# Reading the Tyr95 Surface: a Nanobody Study Guide

Tyr95 of the target is an aromatic residue in an exposed loop, and three side chains of the starting nanobody meet there: Thr33's neighbour Met52, Asn58, and, one residue away at Gly94, Ser50. The target is a winged helix-turn-helix domain-containing protein from Anaerobutyricum, a fold best known for binding DNA.

Around Tyr95, the binder's Phe54 reaches a patch including the target's Tyr17 and Glu24, Phe100 sits against Phe26 and Ile63, and Asp103 lies against Asp66. Every structure and outcome here is a computer model's prediction; none has been tested in the laboratory.

Residues are numbered sequentially along each chain, not by an antibody scheme. Each design changes the working design, the best so far, and replaces it only if predicted to bind better.

Target: MEDTTKIIETIHGHPYYTNKQLAETFGVSLGTVHRRKVGIEKEQKRYGKYALISCGTNLYAYIDYDKYHKDLEDPVMRKHVPDYDPMQVAEACGYGKRVRMLK

Starting nanobody: QVQLQESGGGLVQSGGSLRLSCAASRNIDILATVGWYRQAPGNQRELVASIMKFGGTNYVDSVKGRFTISRDIAENTVYLQMNSLNPEDTAVYYCKGVRFRGDTMTEYWGKGTQVTVSS

This is the structural model for those sequences.
């Protein structure tokens, strides 16, 4: 009845997007979103275990992974990737709220 | 490319209200976020309020309850309703849009509009 693609979930200041919302936001296919989520899951040490939950994906983790995914998969380039800081991601995308890493 | 144009600034007495508009040259729906920033003389530009494509909003503490950000997709415009203004709200207000295209992030800024709140 209600169009849930226009409503986001927020957990401790982190917005969580559905696959459809991610595809629309980034202008990519659902297949691309799936591949990014698989990559985020493999990087649990970087993003924590709550980056992917049943109702959505942590937007800040998705933005960070989408930016660095090639470098994170390259052993040489990996050591040059900055640590993940969701506060800096939020500031860069214009959301500006003080957030902490979710464990 | 997206061009953003602010309007609605001006001089207002303390306790008064203004509504700022940020008009986009293209369908505003392509912007992942739109935010209002302000810069007073001698200060760094600071976020005031932001709105996400799917309706999530964020406000700095100093404006909560007084300012409201909203989006009108049909008009390609984001608004900032500013109520209960005080002299500390005096600043140039800028509109910023963020667009993602695949793994690329682009920022768009307006030229700013002056808001002056007199005692």
């Amino acid at each position: 009845m209600e169009d849930t693609t226009k409503i986001i979930e927020t957990i401790h200041g982190h917005p969580y997007y559905t696959n459809k919302q991610l595809a629309e936001t980034f202008g990519v296919s659902l297949g691309t979103v799936h591949r990014r989520k698989v990559g985020i899951e493999k990087e649990q040490k970087r993003y924590g275990k709550y980056a992917l939950i049943s109702c959505g994906t942590n937007l800040y983790a998705y933005i960070d992974y989408d930016k660095y995914h090639k470098d994170l998969e390259d052993p040489v380039m990996r050591k040059h990737v900055p640590d993940y800081d969701p506060m800096q991601v939020a500031e860069a995308c214009g959301y500006g709220k003080r957030v902490r890493m979710l464990k | 490319q997206v061009q953003l144009q602010e309007s609605g600034g001006g001089l207002v007495q303390s306790g008064g209200s203004l509504r700022l508009s940020c008009a986009a040259s293209r369908n505003i729906d392509i912007l992942a976020t739109v935010g209002w920033y302000r810069q007073a003389p001698g200060n760094q530009r600071e976020l005031v309020a932001s709105i996400m494509k799917f309706g999530g909003t964020n406000y700095v503490d100093s404006v909560k309850g007084r300012f409201t950000i909203s989006r009108d997709i049909a008009e390609n415009t984001v608004y900032l309703q500013m109520n209960s203004l005080n002299p500390e709200d005096t600043a140039v207000y800028y509109c910023k849009g963020v667009r993602f295209r695949g793994d690329t992030m682009t920022e768009y800024w307006g030229k700013g509009t002056q808001v002056t709140v007199s005692s």

## Ser50→Glu / Lys53→Arg / Arg101→Lys / Asp103→Glu

What happens when these four mutations arrive together? In the starting nanobody, Ser50 hydrogen-bonds to the backbone of the target's Gly94, Asp103 rests on Asp66, and Lys53 and Arg101 make only light contact.

This design is predicted to bind far worse, and the working design stays as it is. The model settles on no reliable placement, so there are no new contacts to interpret. Glu103 does keep a negative charge near the target's Asp66, a possible handicap, but four mutations cannot be separated.

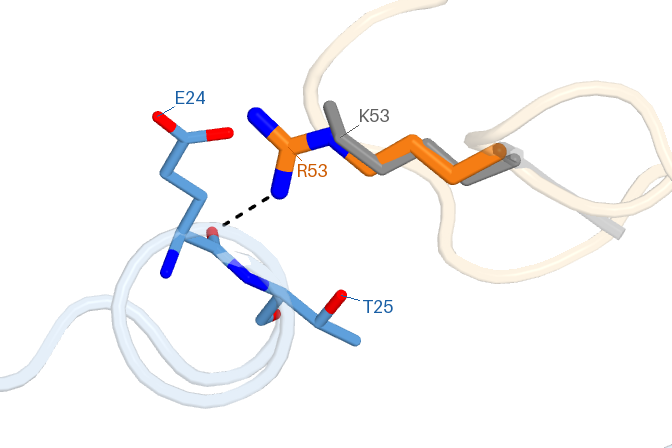
Lys53→Arg near the target's Glu24 and Thr25, with the old side chain gray, the new one orange and target residues blue. In every panel, a dashed line is a polar contact in that particular model; the discussion ignores those that don't recur across predictions.

## Phe54→Tyr / Gly102→Ile

Can Phe54 take a hydroxyl while Gly102 takes a bulky side chain? Phe54 covers the target's Thr5, Lys6, Ile8, Tyr17, Gln21 and Glu24; Gly102 pairs backbone to backbone with Phe26.

By the score, the result is far inferior, so neither mutation is kept. Tyr54 gains a hydrogen bond to Glu24 but loses touch with Thr5, Lys6 and Ile8. Ile102 leans on Val28 instead, and the pairing with Phe26 is gone. That lost pairing may be costly, though the two mutations were not tried apart.

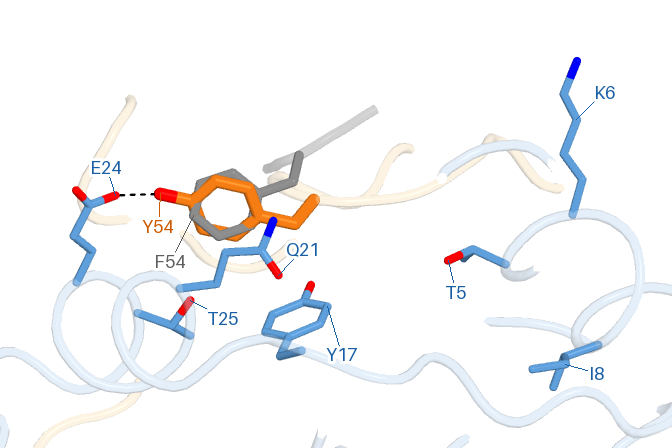
Phe54→Tyr beside the target's Lys6, Ile8, Tyr17, Gln21 and Glu24.

## Asp103→Ser

What if the acid at 103 becomes a small, neutral residue? Asp103 lies against the target's Asp66.

The change makes a far better predicted binder, and Ser103 enters the working design. It still touches Asp66, and its backbone now hydrogen-bonds to that residue. The likely reason is charge: two acids no longer face each other. As a lone mutation, it earns the credit itself.

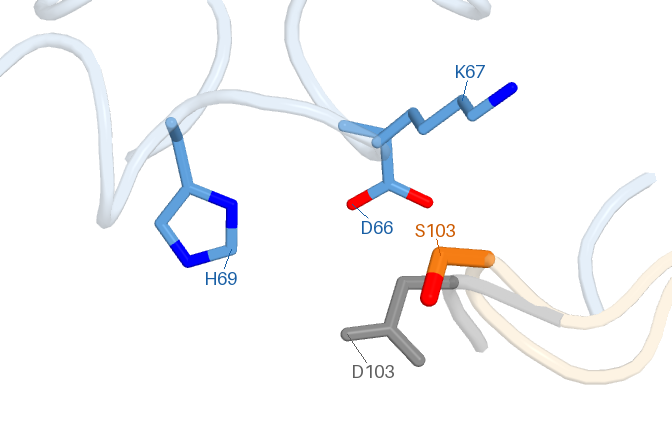
Asp103→Ser near the target's Asp66, Lys67 and His69.

## Met52→Ile / Asn58→Gln

Do close relatives serve as well at 52 and 58? Met52 contacts the target's Pro15, Tyr17 and Tyr95. Asn58 hydrogen-bonds to the backbone of Tyr95 and touches Lys97.

This design is predicted to bind worse, and both old residues stay. Ile52 no longer reaches Pro15, while Gln58 keeps contact with Tyr95 but loses the hydrogen bond. Either loss could contribute.

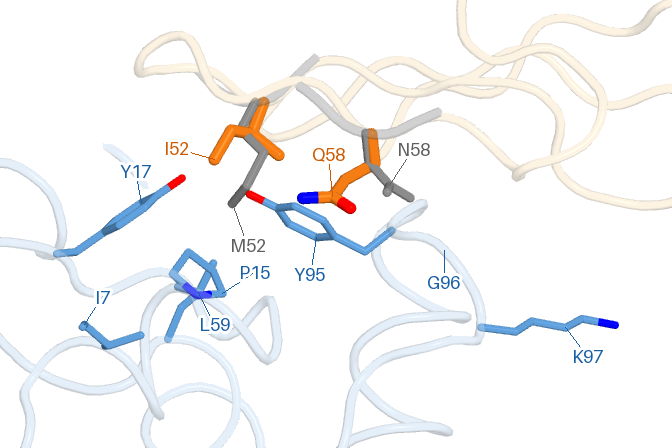
Met52→Ile and Asn58→Gln around the target's Pro15, Tyr17, Tyr95 and Lys97.

## Met105→Gln

Can a polar side chain replace Met105, which nestles against the target's Ala92?

Here it is far inferior by the score, and Met105 remains. Gln105 only grazes Ala92, and contacts elsewhere slip too, including that of the binder's Phe100 with Cys93. Less greasy contact fits the direction of the result, but hardly explains its size.

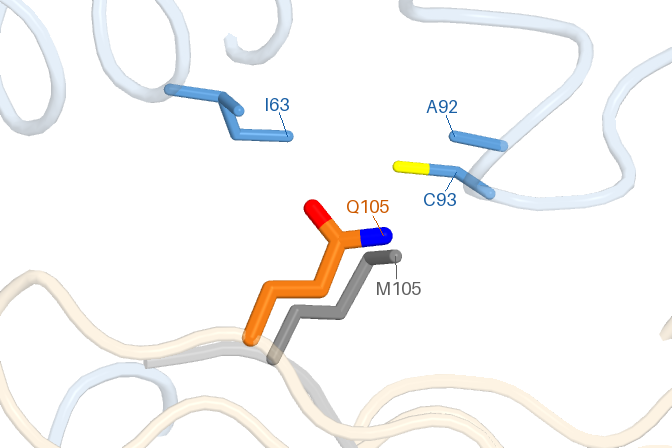
Met105→Gln near the target's Ile63, Ala92 and Cys93.

## Met52→Leu / Thr104→Ile

What does a branched, greasy side chain do at 52, paired with another at 104? Met52 touches the target's Pro15, Tyr17 and Tyr95; Thr104 has no lasting contact.

The pair is a better predicted binder, so both mutations join the working design. Leu52 keeps Pro15 and Tyr95 and trades Tyr17 for Leu59. Ile104 still touches nothing on the target. Leu52's greasy contacts may help, but the pair leaves the credit undivided.

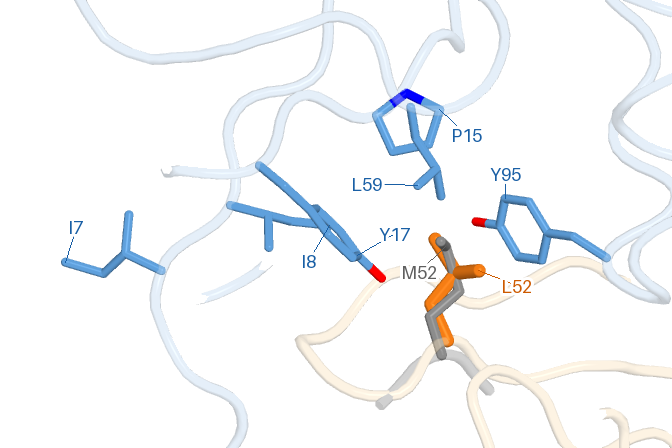
Met52→Leu near the target's Pro15, Tyr17, Leu59 and Tyr95.

## Phe100→Trp / Arg101→Trp

Would larger aromatics strengthen this stretch? Phe100 sits among the target's Phe26, Ile63 and Cys93, while Arg101 just brushes Phe26.

They are predicted to bind worse, and Phe100 and Arg101 are retained. Trp100 holds Phe26 and Ile63 but loses Cys93, as does the binder's Val98; Trp101 adds little. Perhaps the extra bulk fits poorly, though which tryptophan matters more is unknown.

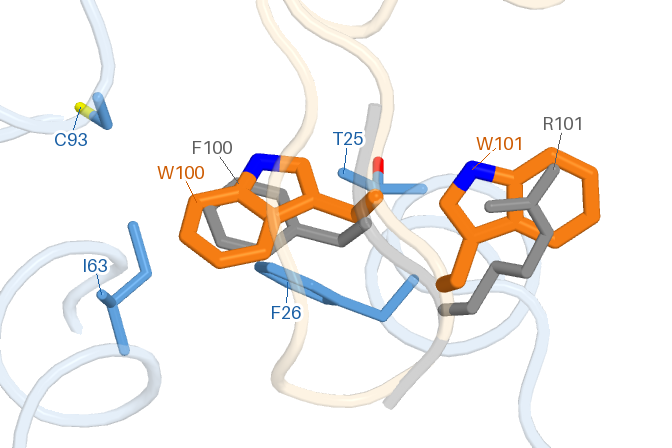
Phe100→Trp and Arg101→Trp near the target's Thr25, Phe26, Ile63 and Cys93.

## Ser50→Trp / Thr57→Val / Gly102→Gln / Ser103→Thr

How does the interface take four mutations, one of them a large ring at 50? Ser50 hydrogen-bonds to the backbone of the target's Tyr95, and Thr57 bonds to Tyr95 through its own backbone. Gly102 pairs with Phe26, and Ser103 holds Asp66.

It becomes a far poorer predicted binder, and none of the four is adopted. The nanobody shifts on the target. Trp50 touches Gly94 and Tyr95, but the hydrogen bonds at all four positions disappear. Trp50's size may force the shift; the grouping prevents a firm verdict.

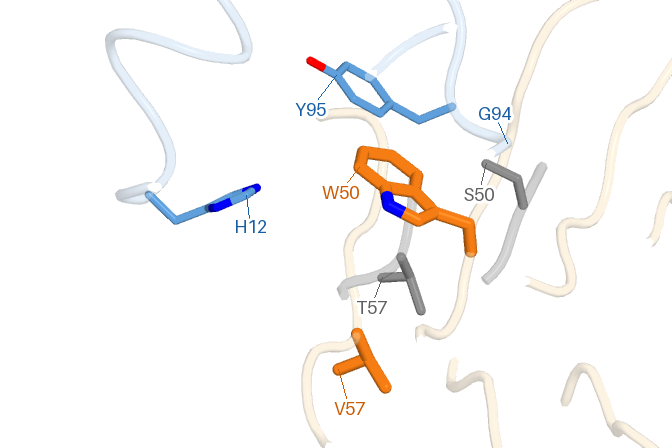
Ser50→Trp and Thr57→Val near the target's His12, Gly94 and Tyr95.

## Phe54→Tyr / Phe100→Leu / Arg101→Lys / Ser103→Arg

What follows when two aromatics change and a positive charge arrives at 103? Phe54 touches the target's Tyr17, Gln21 and Glu24; Phe100 meets Phe26, Ile63 and Cys93; Arg101 skims Phe26; Ser103 engages Asp66.

By the score this is far inferior, and the working design is unchanged. Tyr54 gains a hydrogen bond to Glu24, and Leu100 swaps Cys93 for Thr25. Arg103 touches Asp66 but also comes close to Lys70, where like charges probably repel. The other three mutations may share the blame.

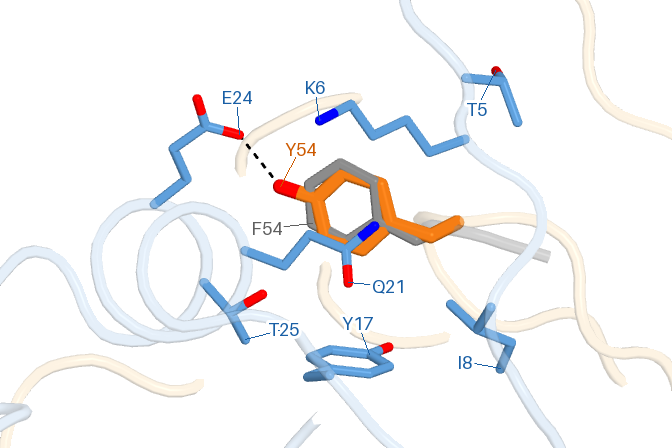
Phe54→Tyr near the target's Ile8, Tyr17, Gln21 and Glu24.

## Ala32→Gly / Thr33→Glu / Ser50→Arg / Gly102→Leu

Can charges enter at 33 and 50 while 32 and 102 also change? Thr33 hydrogen-bonds to the backbone of the target's Cys93, Ser50 to that of Tyr95. Gly102 pairs with Phe26, and Ala32 lightly meets Thr25.

The design is predicted to bind far worse, and all four old residues stay. No trustworthy placement emerges, so the contacts cannot say which mutation does the damage.

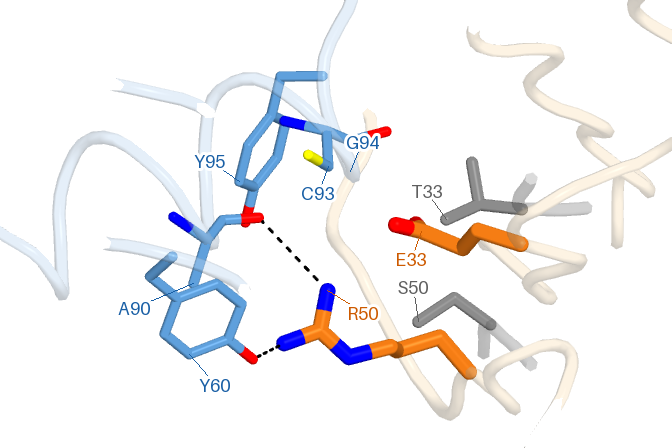
Thr33→Glu and Ser50→Arg near the target's Cys93, Gly94 and Tyr95.

## Asp29→Ser

Does a charge matter where the binder has no lasting contact with the target? Asp29 is such a place.

The prediction is about the same, so Asp29 stays for now. Ser29 also touches nothing, and the small contact changes elsewhere bring no clear gain or loss. With no partner nearby, a neutral result is unsurprising.

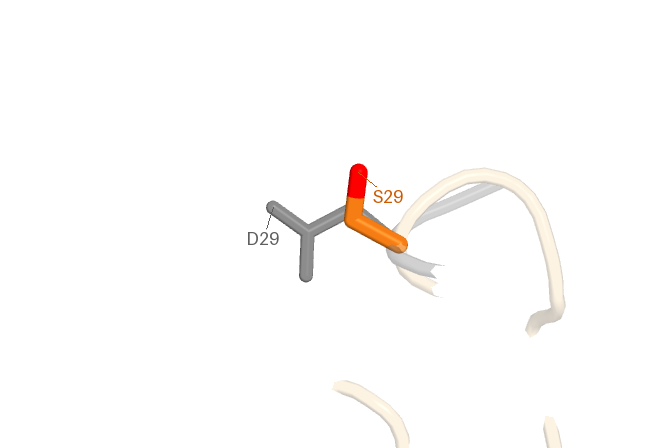
Asp29→Ser, with no target residue close enough to be drawn.

## Ser50→Asp / Gly102→Ala

Is a small acid tolerated at 50, with just a methyl group added at 102? Ser50 hydrogen-bonds to the backbone of the target's Tyr95, and Gly102 pairs with Phe26.

This is a far poorer predicted binder, and neither mutation is carried forward. Asp50 actually keeps its hydrogen bond and touches Gly94 as well, so its contacts do not explain the drop. Ala102 loses the backbone pairing, a plausible cost, but the mutations remain unseparated.

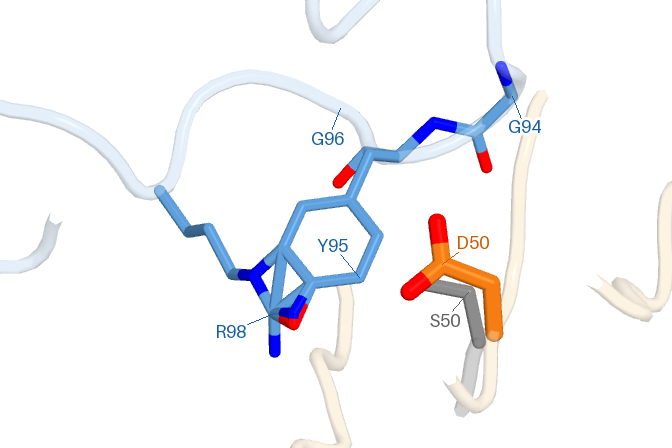
Ser50→Asp near the target's Gly94, Tyr95, Gly96 and Arg98.

## Asp29→Ser / Ser103→Ala / Met105→Gln / Glu107→Asn

What do these four do together? Asp29 contacts nothing, Ser103 holds the target's Asp66 with its backbone, Met105 rests on Ala92, and Glu107 only grazes Ala92.

Together they are superior by the score, and all four enter the working design. Ala103 keeps the contacts with Asp66, as expected if the backbone does the bonding. Gln105 now hydrogen-bonds to the backbone of Ala92, unlike in its solo test in an earlier working design. Ser29 and Asn107 have no steady contact. The gain belongs to the group.

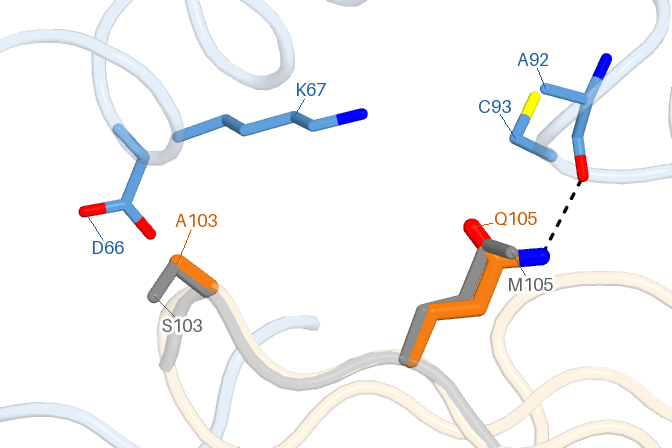
Ser103→Ala and Met105→Gln near the target's Asp66, Lys67, Ala92 and Cys93.

## Leu52→Ile / Asn58→Asp

Will a reshaped greasy residue and a new acid hold the Tyr95 region? Leu52 touches the target's Pro15 and Tyr95; Asn58 hydrogen-bonds to the backbone of Tyr95 and meets Lys97.

They are predicted to bind far worse, leaving Leu52 and Asn58 in place. The nanobody moves, and neither new residue keeps a lasting contact. The lost anchoring at Tyr95 probably matters, whichever mutation starts it.

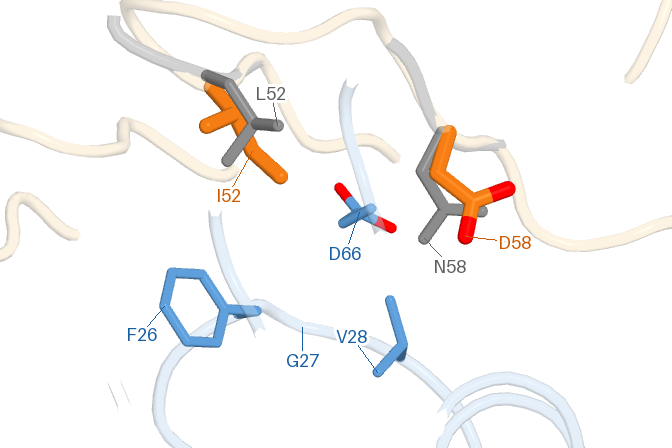
Leu52→Ile and Asn58→Asp, with the old binder laid onto the new pose, near the target's Phe26, Val28 and Asp66.

## Ser50→Arg

What does arginine do at 50 on its own? Ser50 hydrogen-bonds to the backbone of the target's Tyr95 and rests against it.

Alone, it makes a far poorer predicted binder, and Ser50 stays. Arg50 still touches Tyr95 but loses the hydrogen bond, and the nanobody shifts. The longer side chain is probably too large here.

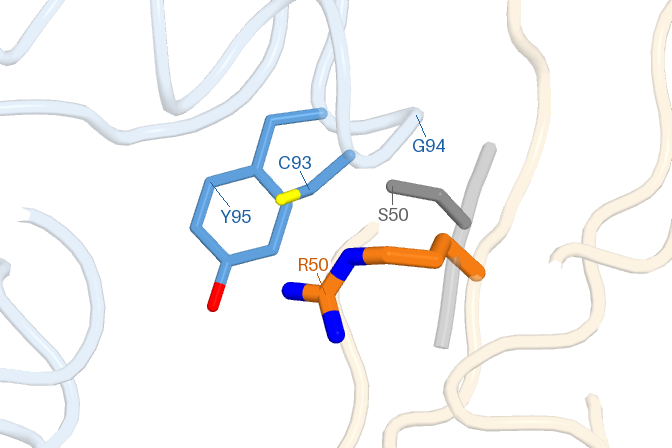
Ser50→Arg near the target's Cys93, Gly94 and Tyr95.

## Leu52→Val / Lys53→Asp / Phe54→Ile / Gly56→Ala

Can this loop accept trimmed greasy residues and a reversed charge? Leu52 meets the target's Pro15 and Tyr95, Lys53 forms a salt bridge with Glu24, Phe54 covers a patch from Thr4 to Glu24, and Gly56 lies near Ile8 and Tyr95.

The outcome is far inferior by the score, and no mutation is kept. The model finds no dependable placement. Asp53 would set an acid near Glu24, a likely penalty, but the other three changes could matter as much.

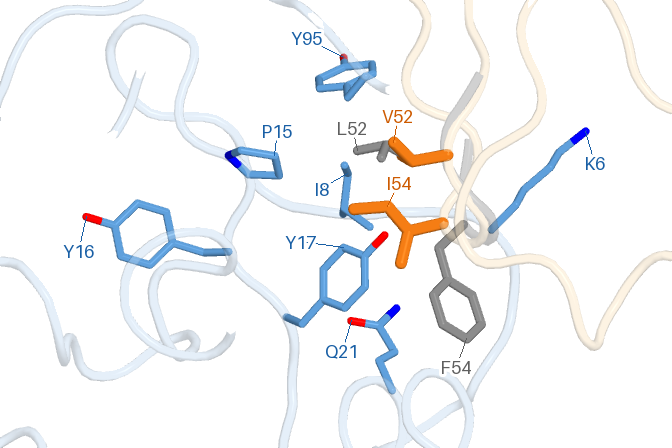
Leu52→Val and Phe54→Ile, with the variant laid onto the earlier design's pose, near the target's Ile8, Pro15, Tyr17 and Tyr95.

## Thr33→Val / Gly102→Asn

Is Thr33's hydroxyl needed, and can 102 carry a polar side chain? Thr33 hydrogen-bonds to the backbone of the target's Cys93, and Gly102 pairs with Phe26.

This design is predicted to bind worse, so both originals remain. Val33 touches Tyr95 but cannot make the side-chain hydrogen bond, and Asn102 finds no steady contact. Both lost bonds plausibly hurt, in unknown proportion.

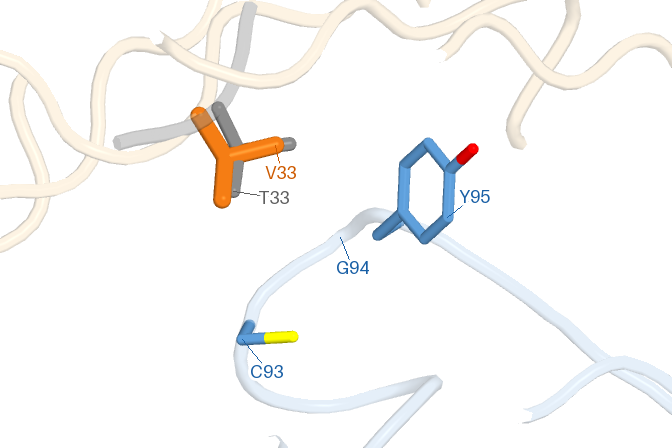
Thr33→Val near the target's Cys93, Gly94 and Tyr95.

## The best design

The best design overall is the one carrying Asp29→Ser, Met52→Leu, Asp103→Ala, Thr104→Ile, Met105→Gln and Glu107→Asn. It is predicted to bind far better than the starting nanobody.

Final nanobody: QVQLQESGGGLVQSGGSLRLSCAASRNISILATVGWYRQAPGNQRELVASILKFGGTNYVDSVKGRFTISRDIAENTVYLQMNSLNPEDTAVYYCKGVRFRGAIQTNYWGKGTQVTVSS

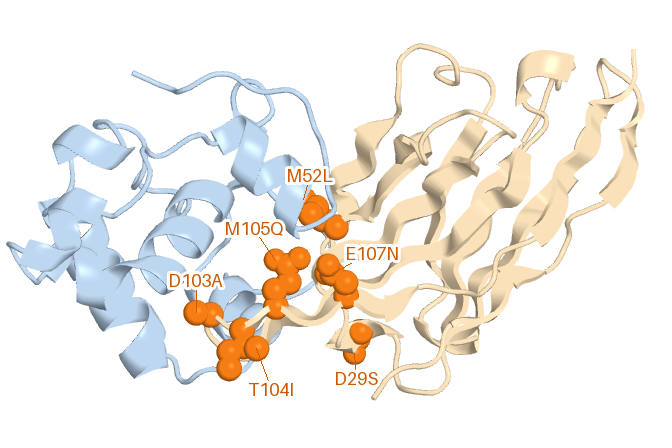
The whole final complex, with the target pale blue, the binder pale orange and side chains that differ from the start as orange spheres.

## What does this target want from a binder?

The predictions favor a small, neutral residue at binder position 103, beside the target's Asp66. Removing the acid is the clearest single gain; serine and alanine both appear in improved designs, while threonine and arginine appear only in poorer groups.

At 50, they favor serine, which is small and hydrogen-bonds to the backbone of Tyr95. Arginine fails alone; glutamate, aspartate and tryptophan fail only in company. Glycine at 102 looks valuable for its backbone pairing with Phe26: every replacement falls in a poorer design, though never by itself.

Greasy side chains suit 52, 54 and 100. Leucine at 52 accompanies a gain, whereas isoleucine and valine accompany losses. Phenylalanine remains the choice at 54 and 100, with the alternatives tested only in groups. Thr33 and Asn58 are worth keeping for their hydrogen bonds to the target's backbone, and Lys53 for its salt bridge with Glu24.

Position 105 calls for caution: glutamine loses alone but sits in a later winning group, so its value may depend on its surroundings. Above all, the predictions advise against acids facing Asp66 or Glu24, bulk at 50, and any side chain at 102.